Client: The target is a cell wall protein from Aspergillaceae, and the binder is a 66-residue minibinder.
Target sequence: MKTSFSAIALALAATSTATKFVVSGDGYLHENGKQIFAANNAVEFQSQGSEFIVSNGYLSTSDGKNFYVGSNGDVLYRSTTGDAGFSIQDGKLTWAHGSFYACPLDELFQTIKLGAVRKDGQTPGDDCSPIVLTQV
Starting binder sequence: MTEKEILIAQVKELIEFAKKHGLPKLRIKWHKKHLRKVENAKPSQLEYYKQAYEFNKKLYEALVKQ

In silico complex, binder last:
């Protein structure tokens, strides 16, 4: 029986594909159809999003942003390992420990940031609105 | 009218625009917070609150053109 290293190498050569996420939800005039964009140590909503990598439960970008959920529920990033529990399920970004919300970043200028509310039954802030992040 | 009184009237216009065009209640809530900030503003704060008004006015003008 011939053993083929090429077949084994091909099976191990899985690549992480960068993807963008479009936001949908109610309550926000300008946010539906925008994409999540990582800047200013936050995740904001822009017409052109960042390219994200979801791999082995981690959310990142190729330029070294590794995402985590802060104690106040903000989705943030750092140069070190982020939080586990991120995945794509049915074309949607999910987090094992909670669900995503759009929350106020600057109420005067009406800008929005990405947050997550943990499954421990905490209610999101009054001004936050649940959203779905769909792969594009 | 004083600069503050003018800005109060201007932010009230944003509130009325949002109501007239059926914009989400969250937008109206944010404009009401903006109004309260203007009402309580020190003179040194008015320029920042005016910049926020000008930004939102341009946003709404763009929406009407559609």
């Amino acid at each position: 029986m011939k053993t083929s290293f090429s077949a084994i190498a091909l099976a191990l050569a899985a690549t992480s594909t960068a993807t963008k996420f479009v936001v949908s939800g109610d309550g926000y005039l300008h946010e539906n159809g925008k994409q999540i964009f990582a800047a200013n140590n936050a995740v904001e909503f822009q017409s052109q999003g960042s390219e994200f990598i979801v791999s082995n439960g981690y959310l990142s970008t190729s330029d070294g942003k590794n995402f985590y959920v802060g104690s106040n529920g903000d989705v943030l990033y750092r140069s070190t390992t982020g939080d586990a529990g991120f995945s794509i399920q049915d074309g949607k970004l999910t987090w094992a420990h909670g669900s995503f919300y759009a929350c106020p970043l600057d109420e005067l200028f009406q800008t929005i940031k990405l947050g997550a509310v943990r499954k421990d039954g905490q209610t999101p802030g009054d001004d936050c609105s649940p959203i779905v992040l769909t792969q594009v | 009218m004083t600069e503050k009184e003018i800005l109060i009237a201007q932010v009230k216009e944003l509130i009325e625009f949002a109501k007239k065009h059926g914009l989400p209640k969250l937008r109206i809530k944010w404009h009401k917070k903006h109004l309260r900030k203007v009402e309580n503003a020190k003179p040194s704060q008015l320029e920042y609150y005016k910049q926020a008004y000008e930004f939102n006015k341009k946003l709404y003008e763009a929406l009407v053109k559609q």

Consultant: Every structure and binding effect discussed here is a computed estimate, not a measurement, and only experiments could confirm it.

Client: The first mutant carries K37Y in the binder's second helix and Y48K in its third. K37 touches the target's L108, and Y48 touches the target's L108 and F109. What happens?

Consultant: The predicted effect is strongly negative, so the incumbent stays. The model gives no reliable pose, leaving the new contacts unknown. One plausible reason is that Y48K puts a charge against a greasy patch, though the two substitutions aren't separated.

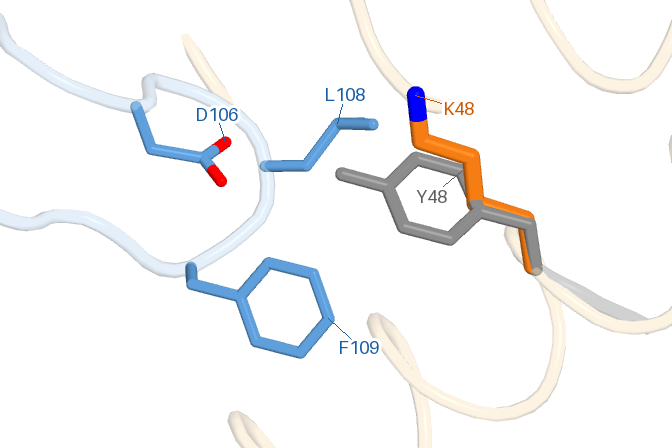
Close-up of Y48K, with the old binder side chain in gray, the new one in orange and the target's D106, L108 and F109 in blue. These views use one predicted model apiece and draw its polar contacts as dashes; the text goes by what most predictions agree on, which may be fewer bonds.

Client: Next, H34Q in helix 2 and F55D in helix 3. H34 rests against the target's L108, F55 against its F109.

Consultant: This pair is predicted to diminish binding by a wide margin, and neither substitution is kept. Again there is no trustworthy pose to read. Aspartate's negative charge probably sits poorly beside an aromatic ring, but H34Q may share the blame.

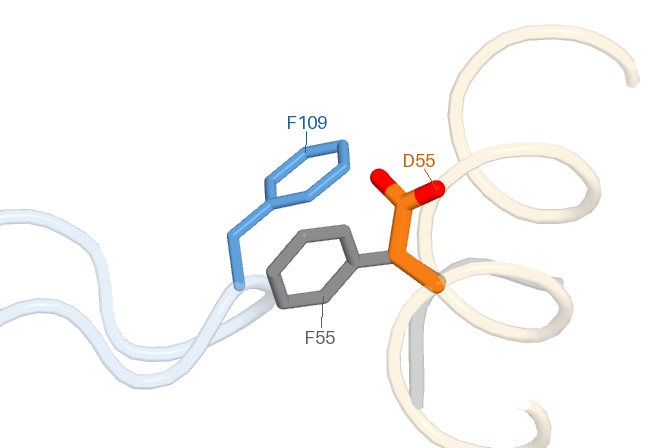
Close-up of F55D beside the target's F109.

Client: Now L26W and K33R, both in helix 2. L26 touches the target's Y28 and D127, while K33 forms a salt bridge with the target's E107.

Consultant: The modelled interaction gets much weaker, and the incumbent is unchanged. The new contacts can't be placed with confidence. Arginine keeps the positive charge, so the far bulkier tryptophan is the likelier problem; that is an inference, since the two were tried together.

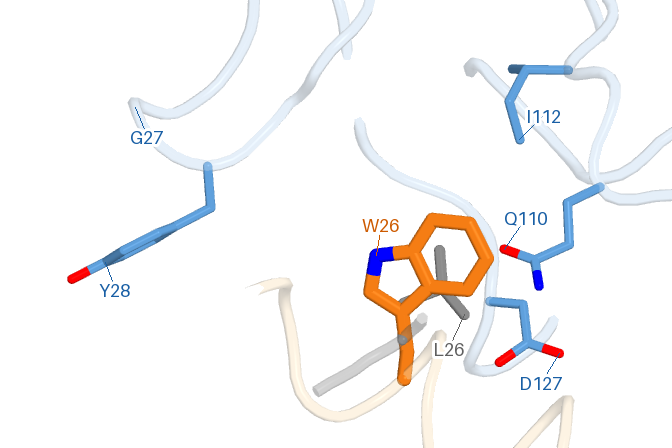
Close-up of L26W with the target's G27, Y28, Q110, I112 and D127.

Client: What about K29M with K33Y? Both lysines form salt bridges from helix 2, K29 with the target's D127 and K33 with its E107.

Consultant: Binding is predicted to be badly impaired, so both lysines stay. The pose is too uncertain to show what replaces them. Neither new side chain carries a positive charge, which probably leaves two acidic target residues without partners.

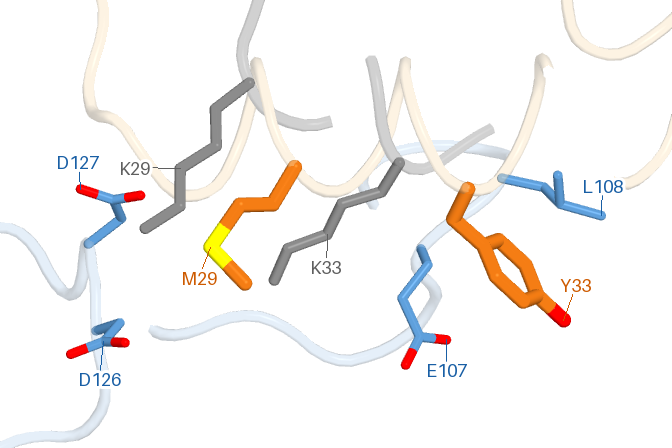
Close-up of K29M and K33Y near the target's E107, L108, D126 and D127.

Client: A single substitution, then: L59H in helix 3, where the leucine touches the target's H30.

Consultant: The predicted effect is neutral, and the incumbent keeps L59. H59 still touches H30, and its side chain adds a hydrogen bond to the backbone of the target's Y28. Binder residues L23, P24 and L63 also reach Y28, while L26 loses it. Perhaps the new polar contact merely offsets the lost greasy surface.

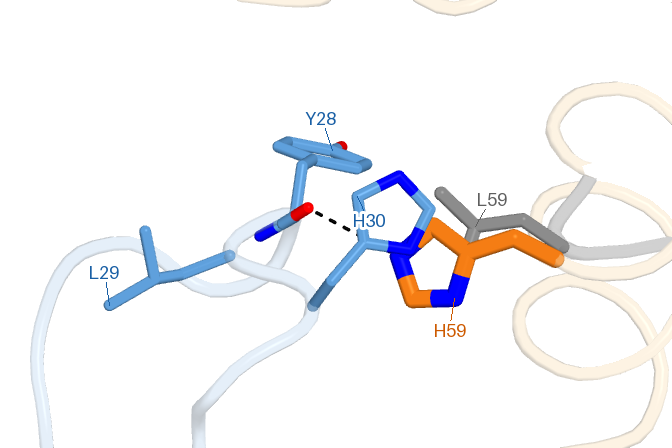
Close-up of L59H with the target's Y28, L29 and H30.

Client: Then P24Q and K29P. P24, in the loop before helix 2, touches the target's G27; K29 pairs with the target's D127.

Consultant: A large loss of binding is predicted, and nothing carries forward. No dependable pose emerges. Proline tends to disrupt helices, and here it also removes a positive charge, so K29P is a reasonable suspect, though not a proven one.

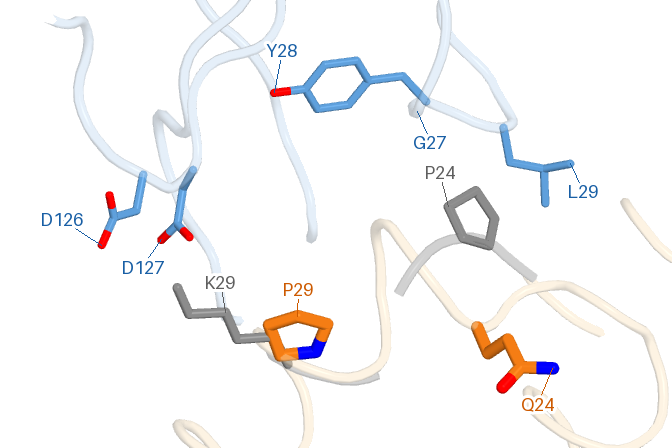
Close-up of P24Q and K29P with the target's G27, Y28, L29, D126 and D127.

Client: L26I and F55A come next. L26 touches the target's Y28 and D127, and F55 touches its F109.

Consultant: The mutant is predicted to improve binding and becomes the incumbent, carrying both substitutions. I26 keeps D127 but loses Y28, and A55 still meets F109. Elsewhere, R27 gains a backbone hydrogen bond to the target's Q110 and touches its I112, while K37 lets go of L108. These contacts don't clearly explain the gain, and neither substitution can claim it alone.

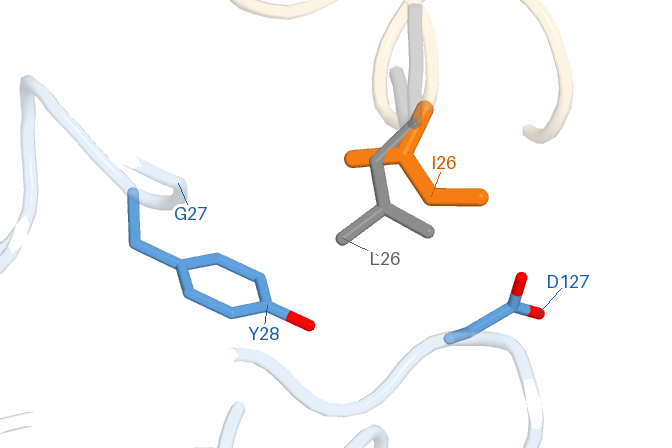
Close-up of L26I with the target's G27, Y28 and D127.

Client: On that incumbent, what does L63I do? L63 sits late in helix 3, against the target's H30.

Consultant: Essentially nothing, by prediction, so L63 remains. I63 has no lasting target contact, and R27 loses I112. Leucine and isoleucine are alike in size and greasiness, which may be why so little changes.

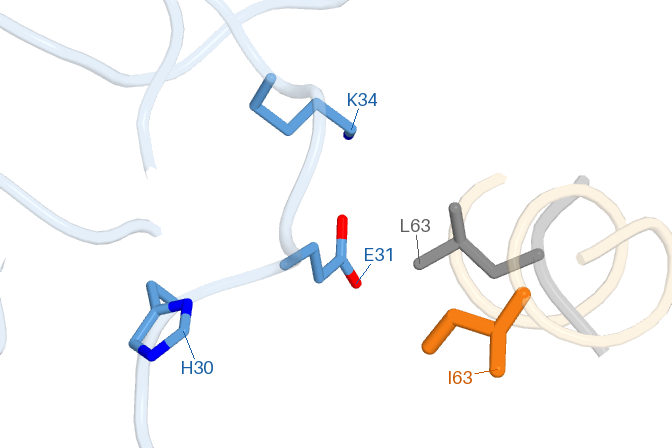
Close-up of L63I with the target's H30, E31 and K34.

Client: R27M and Y48W? R27, in helix 2, forms a salt bridge with the target's E31, and its side chain hydrogen-bonds to H30 and Q110. It also touches I112, and its backbone bonds to Q110. Y48 lies on L108 and F109.

Consultant: The predicted effect is negative, and heavily so; the incumbent holds. The mutant's contacts can't be read reliably. Methionine can't replace arginine's charge opposite E31, a likely cost, but Y48W may contribute.

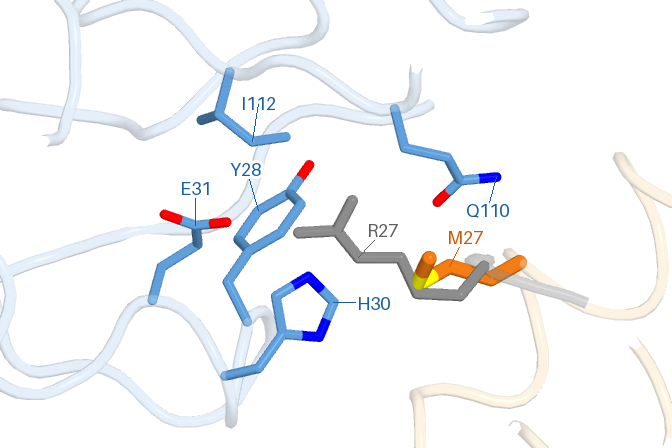
Close-up of R27M with the target's Y28, H30, E31, Q110 and I112.

Client: Consider H31S alone. H31, in helix 2, touches the target's Q110 and hydrogen-bonds to it.

Consultant: This one is predicted to boost binding, and S31 joins the incumbent. Serine keeps the hydrogen bond to Q110. Y60, from helix 3, now touches and hydrogen-bonds to Q110 too, and W30 reaches the target's L29. In exchange, R27 gives up I112 and some of its bonds to Q110. The smaller serine may leave room for Y60.

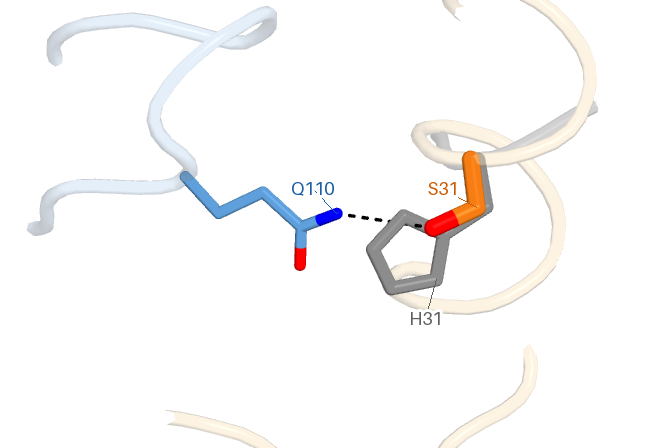
Close-up of H31S with the target's Q110.

Client: And A52V? That alanine, in helix 3, touches the target's L108 and F109.

Consultant: The modelled interaction gets weaker, so A52 stays. V52 still meets both residues, but nearby Y49 loses L108 and Q51 loses F109. The bulkier side chain may be crowding its neighbors.

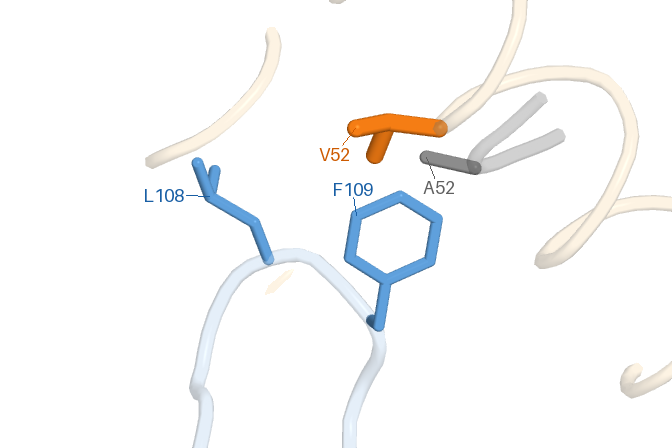
Close-up of A52V with the target's L108 and F109.

Client: Y48K returns, now with N56L. Y48 touches the target's L108 and F109; N56, also in helix 3, touches Q110, and its side chain hydrogen-bonds to the backbone of L108.

Consultant: Binding is predicted to drop sharply, and the incumbent survives intact. The pose is again unreliable. Leucine's side chain can't form N56's hydrogen bond, a probable loss on top of whatever Y48K costs.

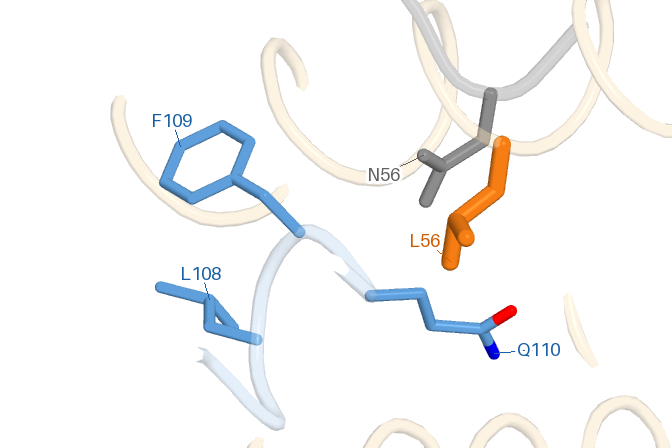
Close-up of N56L with the target's L108, F109 and Q110.

Client: How about K33Q with A52M? K33 pairs with the target's E107, and A52 sits on L108 and F109.

Consultant: A strongly negative effect is predicted, and neither is adopted. With no firm pose, the cause stays open. Glutamine lacks the charge that suits E107, which may matter as much as methionine's extra bulk.

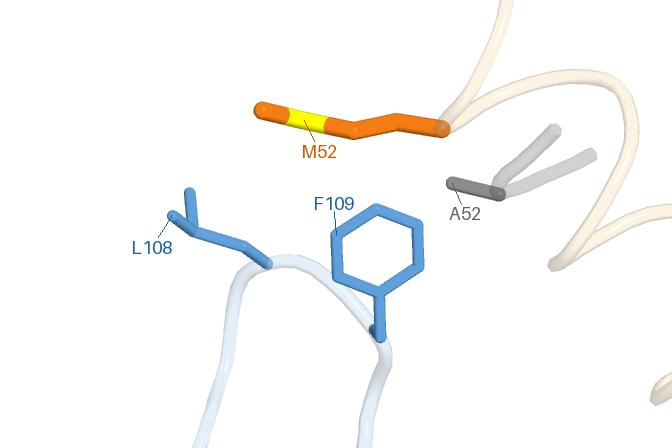
Close-up of A52M with the target's L108 and F109.

Client: Then R27F and Q66E. In the incumbent, R27 forms a salt bridge with the target's E31, and its side chain bonds to the backbone of Q110. Q66, the last residue, only grazes the target's N32.

Consultant: The pair is predicted to impair binding, and the incumbent stands. F27 touches H30 instead, and E66 finds no stable partner. K29 gains a salt bridge with D127, and W30 swaps L29 for Y28, while Q51 loses F109. Phenylalanine can't pair with E31, which likely outweighs those gains.

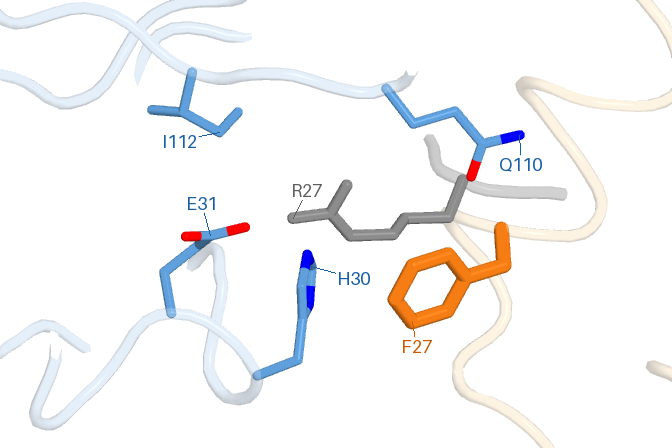
Close-up of R27F with the target's H30, E31, Q110 and I112.

Client: I26W with R27Q? I26 now touches the target's Y28, L29 and D127; R27 still holds E31 and the backbone of Q110.

Consultant: Much weaker, according to the model, with no change to the incumbent. The new contacts are unresolved. Glutamine is polar but uncharged, so the salt bridge to E31 is probably lost, and tryptophan's bulk may add to the harm.

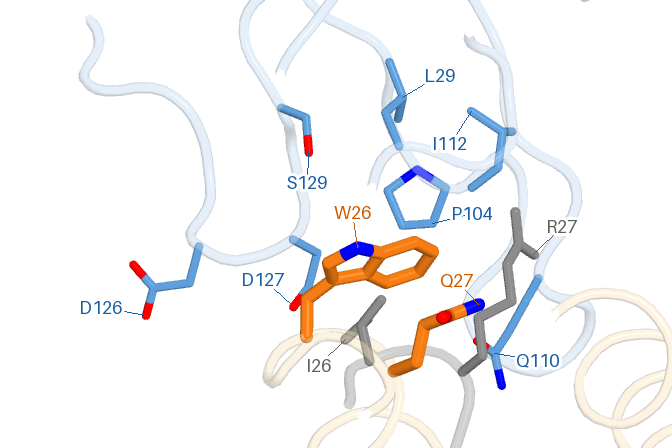
Close-up of I26W and R27Q with nearby target residues including L29, Q110, I112 and D127.

Client: R27F again, this time with S31D. S31 hydrogen-bonds to the target's Q110.

Consultant: The predicted effect is negative, and both original residues are retained. D31 keeps the bond to Q110, while F27 touches H30. K29 pairs with D127, K33 touches E107, and W30 trades L29 for Y28. Losing the positive charge opposite E31 is again the likeliest cost, though S31D isn't cleared.

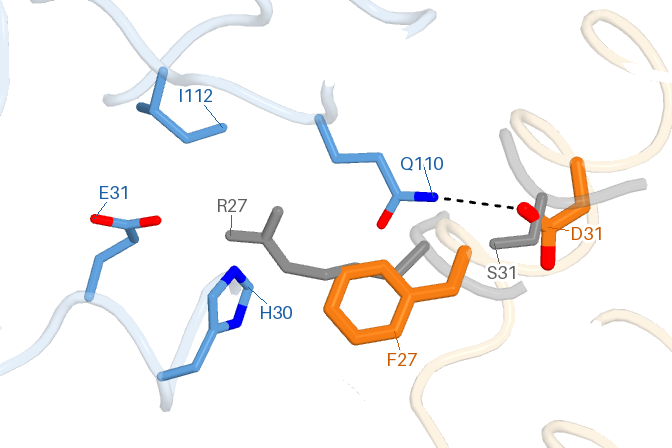
Close-up of R27F and S31D with the target's H30, E31, Q110 and I112.

Client: Y49I and A52P, both in helix 3? Y49 touches the target's L108; A52 touches L108 and F109.

Consultant: This mutant is predicted to diminish binding, so it is set aside. Both new residues keep their predecessors' contacts, but W30 loses I112 and Y48 loses F109. Proline may be disturbing the helix that presents these side chains.

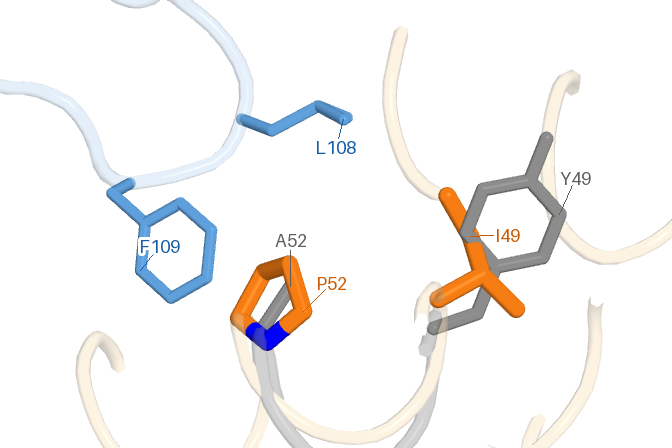
Close-up of Y49I and A52P with the target's L108 and F109.

Client: L63I returns, paired with Q66E. In the incumbent, L63 has no lasting target contact, and Q66 only skims N32.

Consultant: The modelled interaction gets stronger, and both substitutions enter the incumbent. I63 touches the target's H30, and E66 touches and hydrogen-bonds to it. L59 reaches H30 too, K29 pairs with D127, and W30 exchanges L29 for Y28, though I26 loses Y28. An acidic side chain plausibly suits a histidine, but the credit belongs to the pair.

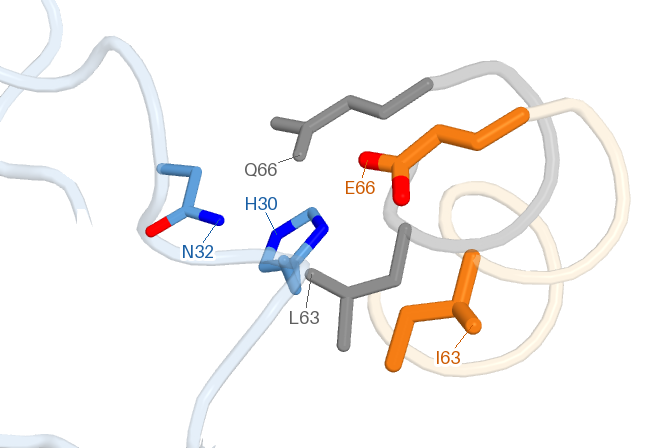
Close-up of L63I and Q66E with the target's H30 and N32.

Client: Finally, H34F and A52I. H34 touches the target's L108, and A52 touches L108 and F109.

Consultant: Binding is predicted to suffer badly, and the incumbent is kept. No credible pose supports the mutant. Both replacements are larger, so crowding around L108 is a fair guess.

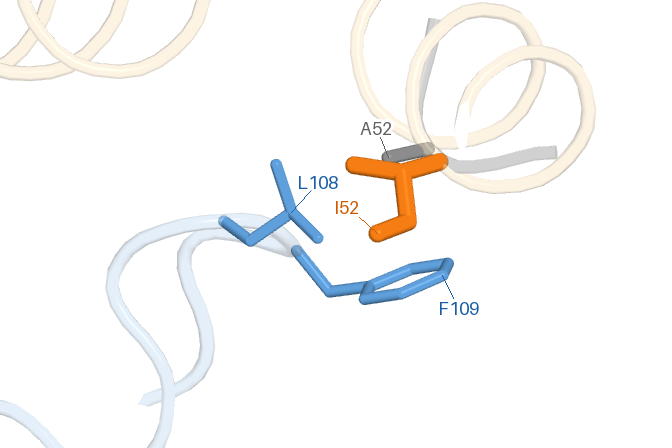
Close-up of A52I with the target's L108 and F109.

Client: So which design ends up best?

Consultant: The incumbent carrying L26I, F55A, H31S, L63I and Q66E, which is predicted to bind far better than the starting design, with a confident modelled interface.
Final binder sequence: MTEKEILIAQVKELIEFAKKHGLPKIRIKWSKKHLRKVENAKPSQLEYYKQAYEANKKLYEAIVKE

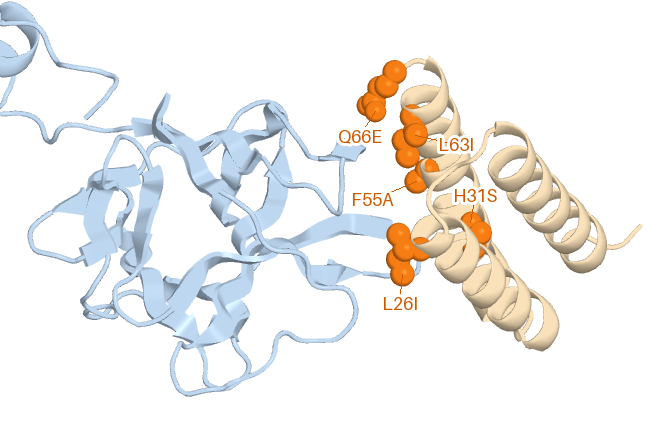
The whole final complex, with the target in pale blue, the binder in pale orange and the side chains that differ from the start as orange spheres.

Client: What does this target want from a binder?

Consultant: The predictions favor two helices that close around the target's L108 and F109 while matching the charges beside them. In helix 3, position 52 wants to stay small: valine alone weakens the modelled interaction, and every larger replacement tried there, always in company, fares worse too. Y48 seems best left as tyrosine, since lysine and tryptophan both appear only in failing pairs. Alanine at 55 is compatible with a better design, whereas aspartate appears in a poor one. N56 supplies a hydrogen bond that leucine can't.

Helix 2 needs positive charge: R27 for the target's E31, K29 for D127 and K33 for E107. Uncharged replacements at all three appear only in weaker mutants, though always alongside another substitution. At 26, isoleucine is tolerated and tryptophan looks risky. At 31, small, polar serine is the clearest single gain, keeping its bond to Q110. W30 touches five target residues in the final model, but it was never varied, so its importance is only inferred.

Near the target's H30, the end of helix 3 is more forgiving. Position 59 accepts leucine or histidine, and 63 accepts leucine or isoleucine. Glutamate at 66 helps only in the pairing with I63; beside R27F it finds no stable contact. What to avoid, then, is bulk at 52, lost positive charge in helix 2, and charge placed against L108 and F109.